Fitting a minibinder to a helix-turn-helix domain protein

A site that mixes oily and charged side chains poses a chemical problem: a binder must displace water from it without leaving buried charges unpaired. Here the site belongs to a helix-turn-helix domain protein from Methylomusa anaerophila.

Target sequence: MQNNYETRYIELGKRIAFYREKRGLSQAELAQRVKCSPIYIRKVEGETVAVQTSISGIWEVKKLDFLFSIADALQMDILAFFKPMTEENFLKYRRDH

Starting 80-residue minibinder: SRAEEIERVASRLLSAAKKILDRINSAIDEVEEALEEDPDDEELLEILKDLLDINNRFSEAIIDKVLDLAEEAAEEAAAE

Folding the sequences together gives this model.
Amino acid sequence: MQNNYETRYIELGKRIAFYREKRGLSQAELAQRVKCSPIYIRKVEGETVAVQTSISGIWEVKKLDFLFSIADALQMDILAFFKPMTEENFLKYRRDH
Amino acid sequence: SRAEEIERVASRLLSAAKKILDRINSAIDEVEEALEEDPDDEELLEILKDLLDINNRFSEAIIDKVLDLAEEAAEEAAAE
């Protein structure tokens, strides 16, 4: 009963939300920077309230391209999304110069 | 440390993956441009579908591998 992949993808979405909030961006503002729908950001971050069928944190097409785009929009090293969401890691993996 | 080496491998893998994605996406862009001139070309539509499948499968493999590496690095750091 190892559903590690679904749990790991949900955690990726939570990390995106964490760093988005650290940067003071709304989901709509992030979506604008990434050039996608705000609904898609909500789904990726797992905030789709109306969807109750195991599609929380939906990752559709060009998943890795999307992660790179989010990392660029948040000015974070993409590796931050693969590590615990902490203040230490925010400071360590930020890329603002 | 061993954990730092594993994280460097993950970082290099992501950097290399970005370059590969750029190539796949360039091919997708070329097919999409051809489809603008002939939107009902079934061979081009099939090629586009296959390229998107390639991107998706590659993306999943890289994400899964980086997740594995990050977990391994965390285990190594804890064992120190």
């Amino acid at each position: 009963m190892q559903n590690n992949y679904e749990t790991r993808y949900i955690e990726l979405g939570k990390r995106i939300a964490f760093y988005r909030e650290k940067r003071g961006l709304s989901q709509a503002e992030l979506a604008q920077r990434v050039k996608c729908s705000p609904i898609y950001i909500r789904k990726v971050e797992g905030e789709t309230v109306a969807v109750q069928t195991s599609i929380s944190g939906i990752w559709e097409v060009k998943k890795l391209d999307f992660l790179f785009s989010i990392a660029d929009a948040l000015q974070m090293d993409i590796l931050a999304f693969f590590k615990p969401m902490t203040e230490e890691n925010f400071l360590k993996y930020r890329r603002d110069h | 440390s061993r954990a730092e080496e594993i994280e460097r491998v993950a970082s290099r893998l992501l950097s290399a993956a970005k370059k590969i994605l750029d190539r796949i996406n360039s091919a997708i862009d070329e097919v999409e441009e051809a489809l603008e001139e002939d939107p009902d070309d079934e061979e081009l539509l099939e090629i586009l579908k296959d390229l998107l499948d390639i991107n998706n499968r590659f993306s999943e493999a890289i994400i899964d591998k980086v997740l594995d590496l990050a977990e391994e690095a965390a285990e190594e750091a804890a064992a120190e």

All structures and binding effects here are computed, not measured. Each candidate carries mutations in the binder and is compared with the parent, the best design so far, which it replaces only by outperforming it.

What does p.Leu14Met/p.Lys18Arg, in helix 1, do to the starting design? It scores about level, so the parent stays. Met14 keeps leucine's contacts with target Phe68 and Ile78 and adds Leu64 and Phe82. Arg18 gains a salt bridge to target Asp72 but approaches Arg95, so attraction and repulsion may cancel.

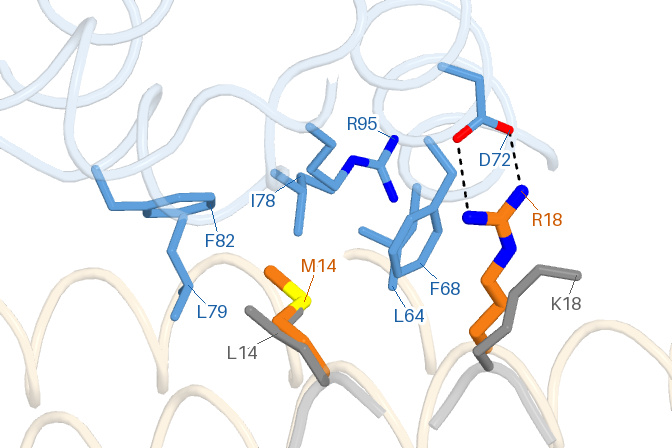
p.Leu14Met/p.Lys18Arg, with old side chains gray, new ones orange, and target residues including Phe68, Asp72 and Arg95 blue. The close-ups each come from a single predicted structure, whose polar contacts are dashed; the discussion ignores those that don't recur across predictions.

How does p.Glu7Lys/p.Leu67Ile/p.Ala70Tyr, spanning both helices, fare? It underperforms in silico. Binder Glu7 has a salt bridge to target Lys83 and a hydrogen bond to Tyr93; lysine loses both and brings like charges together. Ile67 keeps the same partners and Tyr70 reaches more of the target, making the charge reversal a plausible cause.

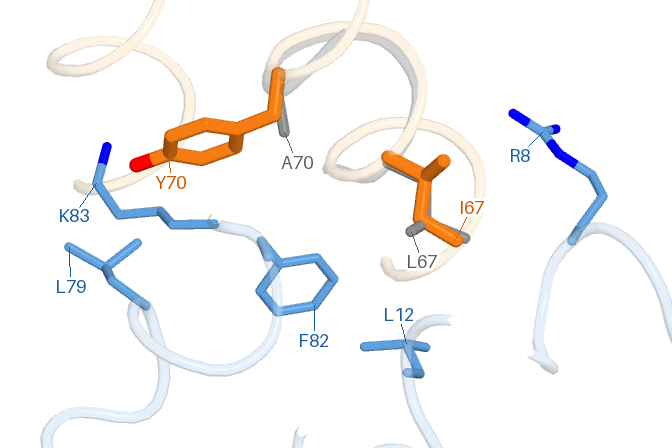
p.Leu67Ile/p.Ala70Tyr beside target Arg8, Leu79, Phe82 and Lys83.

What follows from p.Glu7Arg/p.Asp64Tyr? The modelled interaction gets weaker. Position 7 again sets a positive charge near target Lys83, which probably repels it. In helix 2, Tyr64 trades aspartate's hydrogen bond to target Tyr9 for contact with Tyr5, and may also contribute.

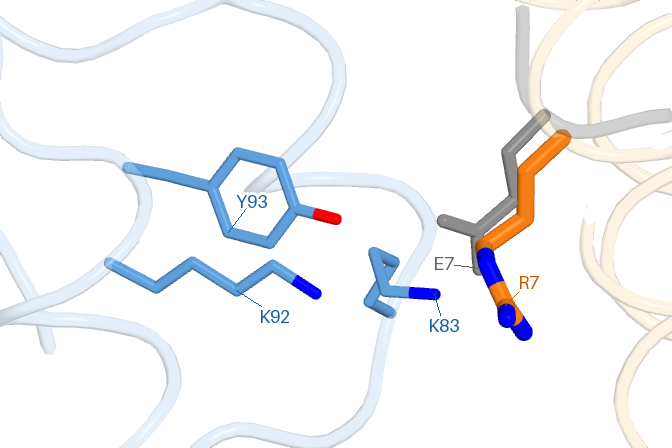
p.Glu7Arg with target Lys83, Lys92 and Tyr93.

Where does p.Leu21Phe/p.Ala70Trp place? It scores far below the parent. Binder Leu21, in helix 1, nestles against target Leu64, Asp65 and Phe68, whereas phenylalanine misses Phe68. Trp70 meets target Lys83 in place of alanine's partner, Phe82. Either ring may be too bulky for the original fit.

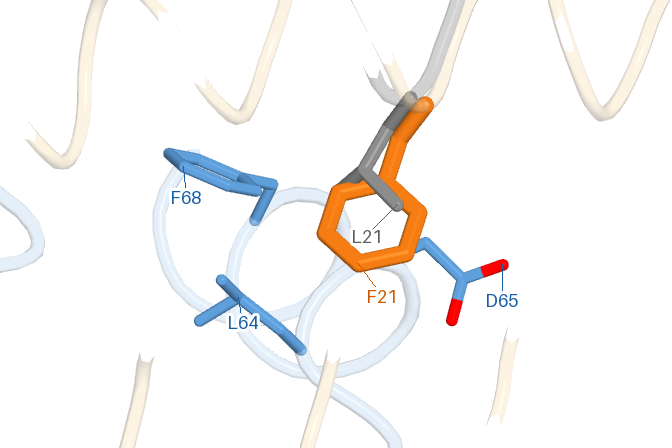
p.Leu21Phe with target Leu64, Asp65 and Phe68.

What is the effect of p.Leu14Glu/p.Leu21Met? This is a much poorer predicted binder. It cannot be placed reliably on the target, so its contacts are unknown. One likely burden is a charge where binder Leu14 lies against the oily target residues Phe68 and Ile78 in the parent.

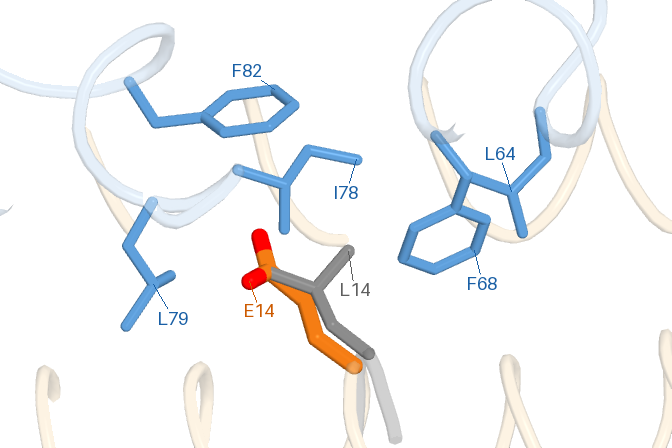
p.Leu14Glu with target Leu64, Phe68 and Ile78.

How does p.Leu21Trp/p.Ile63Val compare with the parent? It underperforms badly in silico. Trp21 lacks leucine's contact with target Phe68, and binder Asn25 loses its hydrogen bond to target Asp65. In helix 2, the shorter Val63 keeps target Tyr9 and gains Lys62 but leaves Lys63, Leu64 and Leu67. Together these changes suggest a shifted interface.

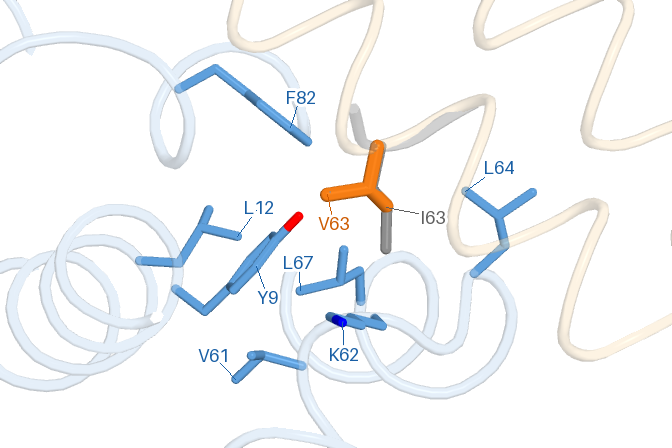
p.Ile63Val among target Tyr9, Lys62, Leu64 and Leu67.

And p.Leu21Ala/p.Ile63Leu? The modelled interaction becomes much weaker. Ala21 only grazes target Leu64 and Asp65, while binder Leu63 gains target Phe82 but loses Tyr9 and Leu64. Both replacements are nonpolar, so size or branching seems to matter as well as oiliness.

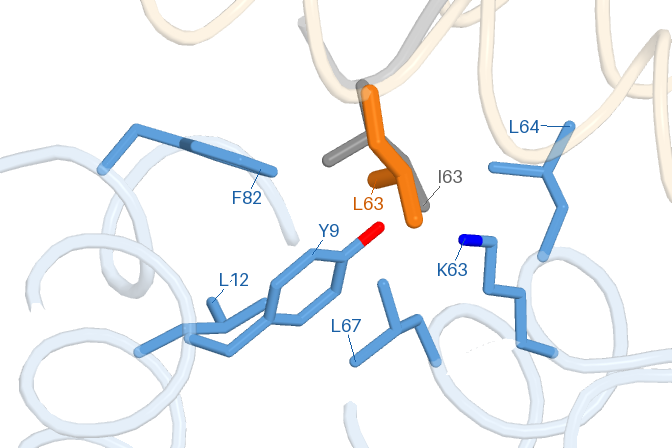
p.Ile63Leu among target Tyr9, Leu64, Leu67 and Phe82.

What happens with p.Leu14Val/p.Asn55Gln/p.Ala70Leu? The candidate scores below the parent. Val14 no longer reaches target Ile78. In helix 2, Gln55 gives up asparagine's contact with target Lys62 and hydrogen bond to Asp65. Leu70 adds target Lys83, apparently too little to compensate.

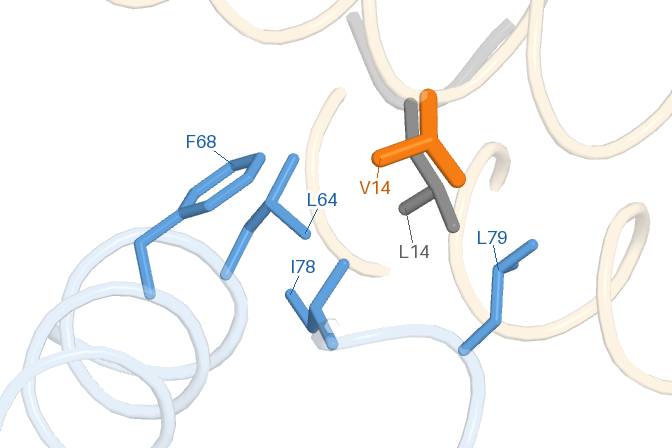
p.Leu14Val with target Phe68 and Ile78.

How does the design respond to p.Leu14Arg/p.Val66Lys/p.Leu67Asp? It becomes a far poorer predicted binder, with no dependable bound arrangement. In the parent, Leu14 covers target Phe68 and Ile78, while binder Val66 and Leu67 cover target Phe82. Charged replacements are probably too costly to strip of water there.

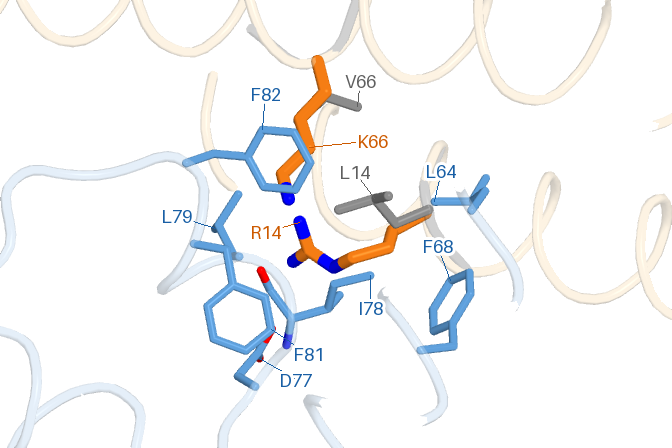
p.Leu14Arg/p.Val66Lys laid onto the parent's pose, near target Phe68, Ile78 and Phe82.

What comes of p.Asn55Ser/p.Glu60Asp, in helix 2? Predicted binding is essentially unchanged, and the parent stays. Ser55 loses touch with target Lys62 and Asp65, while binder Asp60 adds a hydrogen bond to target Tyr9 and a salt bridge to Lys63. These polar gains may offset the losses.

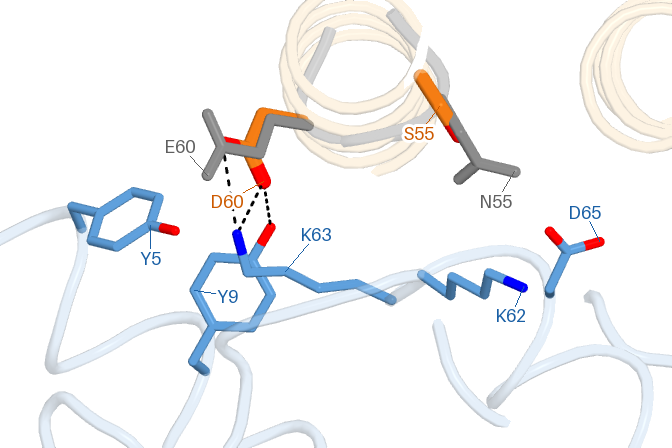
p.Asn55Ser/p.Glu60Asp near target Tyr9, Lys62, Lys63 and Asp65.

How does p.Lys18Trp/p.Leu67Phe fare? It outperforms the parent in silico, and both mutations carry forward. Phe67 keeps target Arg8 and Phe82 and also reaches Leu12, while Trp18 rests on target Phe68 as lysine did. Binder Asp64 switches from target Tyr9 to a salt bridge with Arg8. Wider nonpolar coverage by Phe67 is a plausible reason, though neither mutation is tested alone.

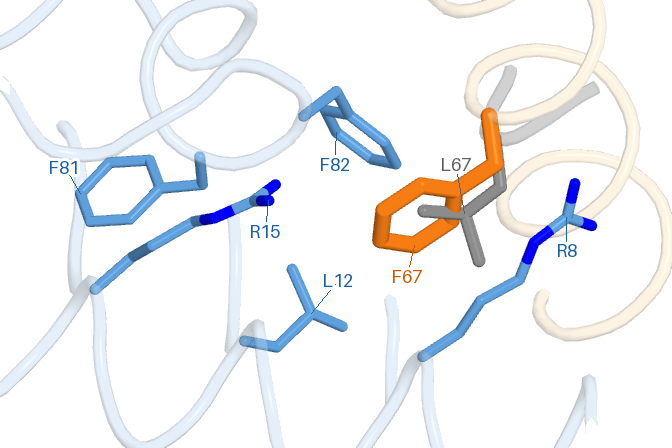
p.Leu67Phe with target Arg8, Leu12 and Phe82.

What does p.Leu21Tyr/p.Phe67Val/p.Glu71Asp do to this parent? The modelled interaction weakens sharply, leaving no trustworthy placement. Tyr21 puts a bulky ring at a leucine's site, Val67 removes the ring that reached target Leu12, and Asp71 shortens a helix 2 side chain that paired with target Arg8. Any could contribute.

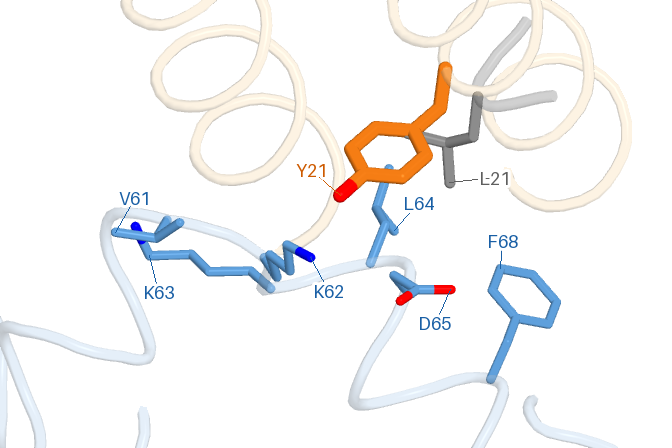
p.Leu21Tyr near target Leu64, Asp65 and Phe68.

Where does p.Glu7Ile/p.Leu14Glu/p.Glu60Asn land? It scores far below the parent. Glu14 leaves target Phe68 and sits near the target's negatively charged Asp77, probably a poor exchange. Ile7 loses the hydrogen bond to target Tyr93, and Asn60 replaces a salt bridge to target Lys63 with hydrogen bonds to it and Tyr9.

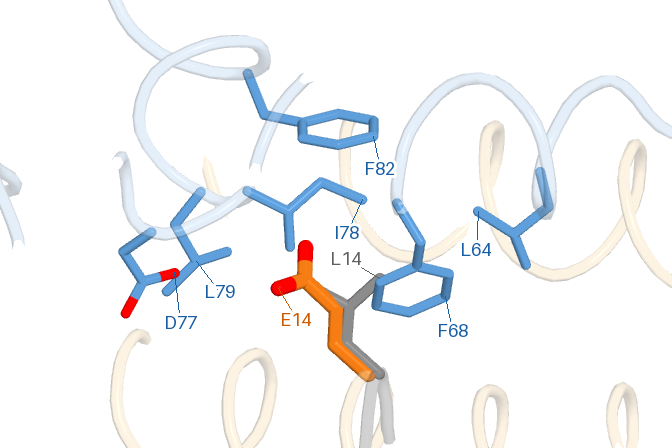
p.Leu14Glu with target Phe68, Asp77, Ile78 and Leu79.

How does p.Ser59Ala/p.Glu60Ile, in helix 2, compare with the parent? The two score about the same, and the mutations are not kept. Ala59 still touches target Leu64 but loses serine's hydrogen bond to its backbone. Ile60 lies against target Lys63 without glutamate's salt bridge. These polar links may be dispensable here, or offset by a new salt bridge from binder Glu7 to target Lys92.

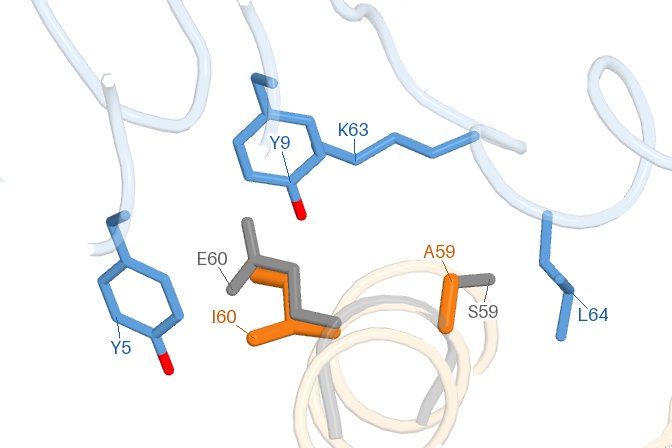
p.Ser59Ala/p.Glu60Ile near target Tyr5, Tyr9, Lys63 and Leu64.

What is the result of p.Glu7Asp/p.Trp18Gln/p.Ala27Pro, all in helix 1? It is a better predicted binder and becomes the parent. Asp7 keeps target Leu79 and trades Tyr93 for a salt bridge with Lys83. Gln18 still meets target Phe68, and position 27 has no lasting target contact before or after. Binder Ile28 and Leu52 newly touch target Lys62. Proline can bend a helix and might adjust the fit, but no single mutation can be credited.

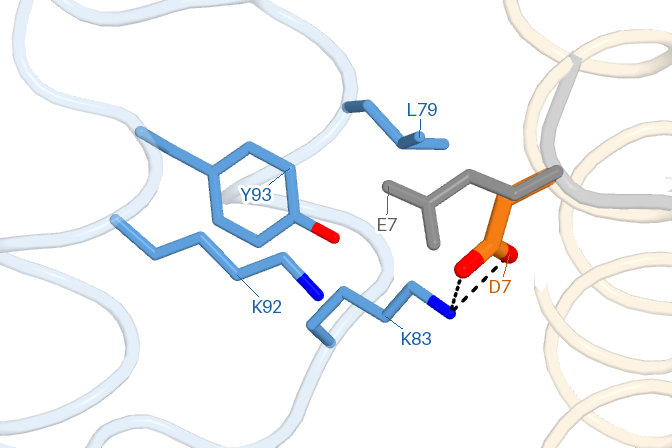
p.Glu7Asp with target Leu79, Lys83 and Tyr93.

What follows from p.Leu21Lys/p.Asp64Glu/p.Phe67Tyr? It underperforms by a wide margin in silico. Lys21 pairs with target Asp65 but leaves Phe68, and Glu64 loses the salt bridge to target Arg8. Tyr67 adds hydrogen bonds to target Arg15 and the Arg8 backbone, while packing around target Lys62 falls away. The new polar bonds seem unable to repay these losses.

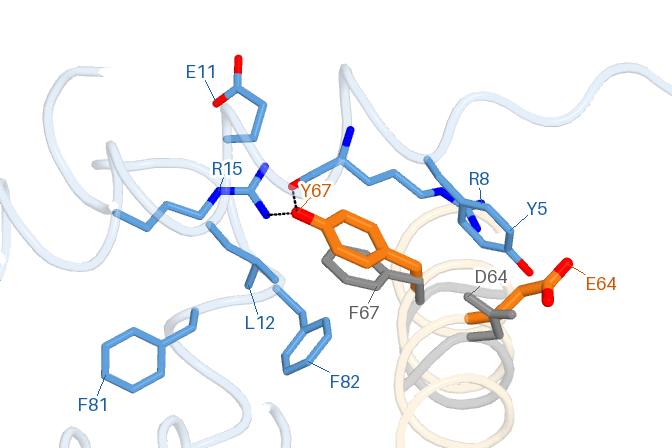
p.Asp64Glu/p.Phe67Tyr near target Tyr5, Arg8, Leu12 and Arg15.

The best design overall differs from the start by p.Glu7Asp/p.Lys18Gln/p.Ala27Pro/p.Leu67Phe.

Final sequence: SRAEEIDRVASRLLSAAQKILDRINSPIDEVEEALEEDPDDEELLEILKDLLDINNRFSEAIIDKVFDLAEEAAEEAAAE

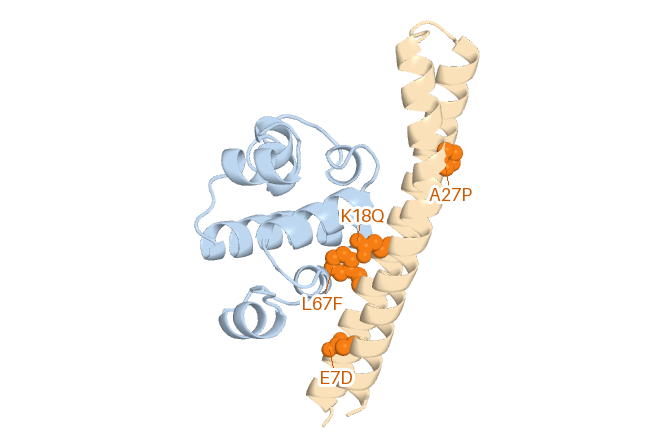
The final complex, with the target pale blue, the binder pale orange and side chains that differ from the start as orange spheres.

The predictions favor a nonpolar core in which binder Leu14, Leu21, Ile63, Val66 and Phe67 cover target Leu12, Leu64, Phe68, Ile78 and Phe82. Leucine looks especially suited to binder position 21: every candidate replacing it scores far lower, although each also carries other mutations. Around the core, the predictions favor acidic side chains, with binder Asp7 facing target Lys83 and binder Asp64, Asp68 and Glu71 facing target Arg8. Binder positions 18, 59 and 60 appear more tolerant. The predictions argue against charges in the core, a positive residue at position 7, and reshaped side chains at position 21 and perhaps 63, which is only ever changed together with 21.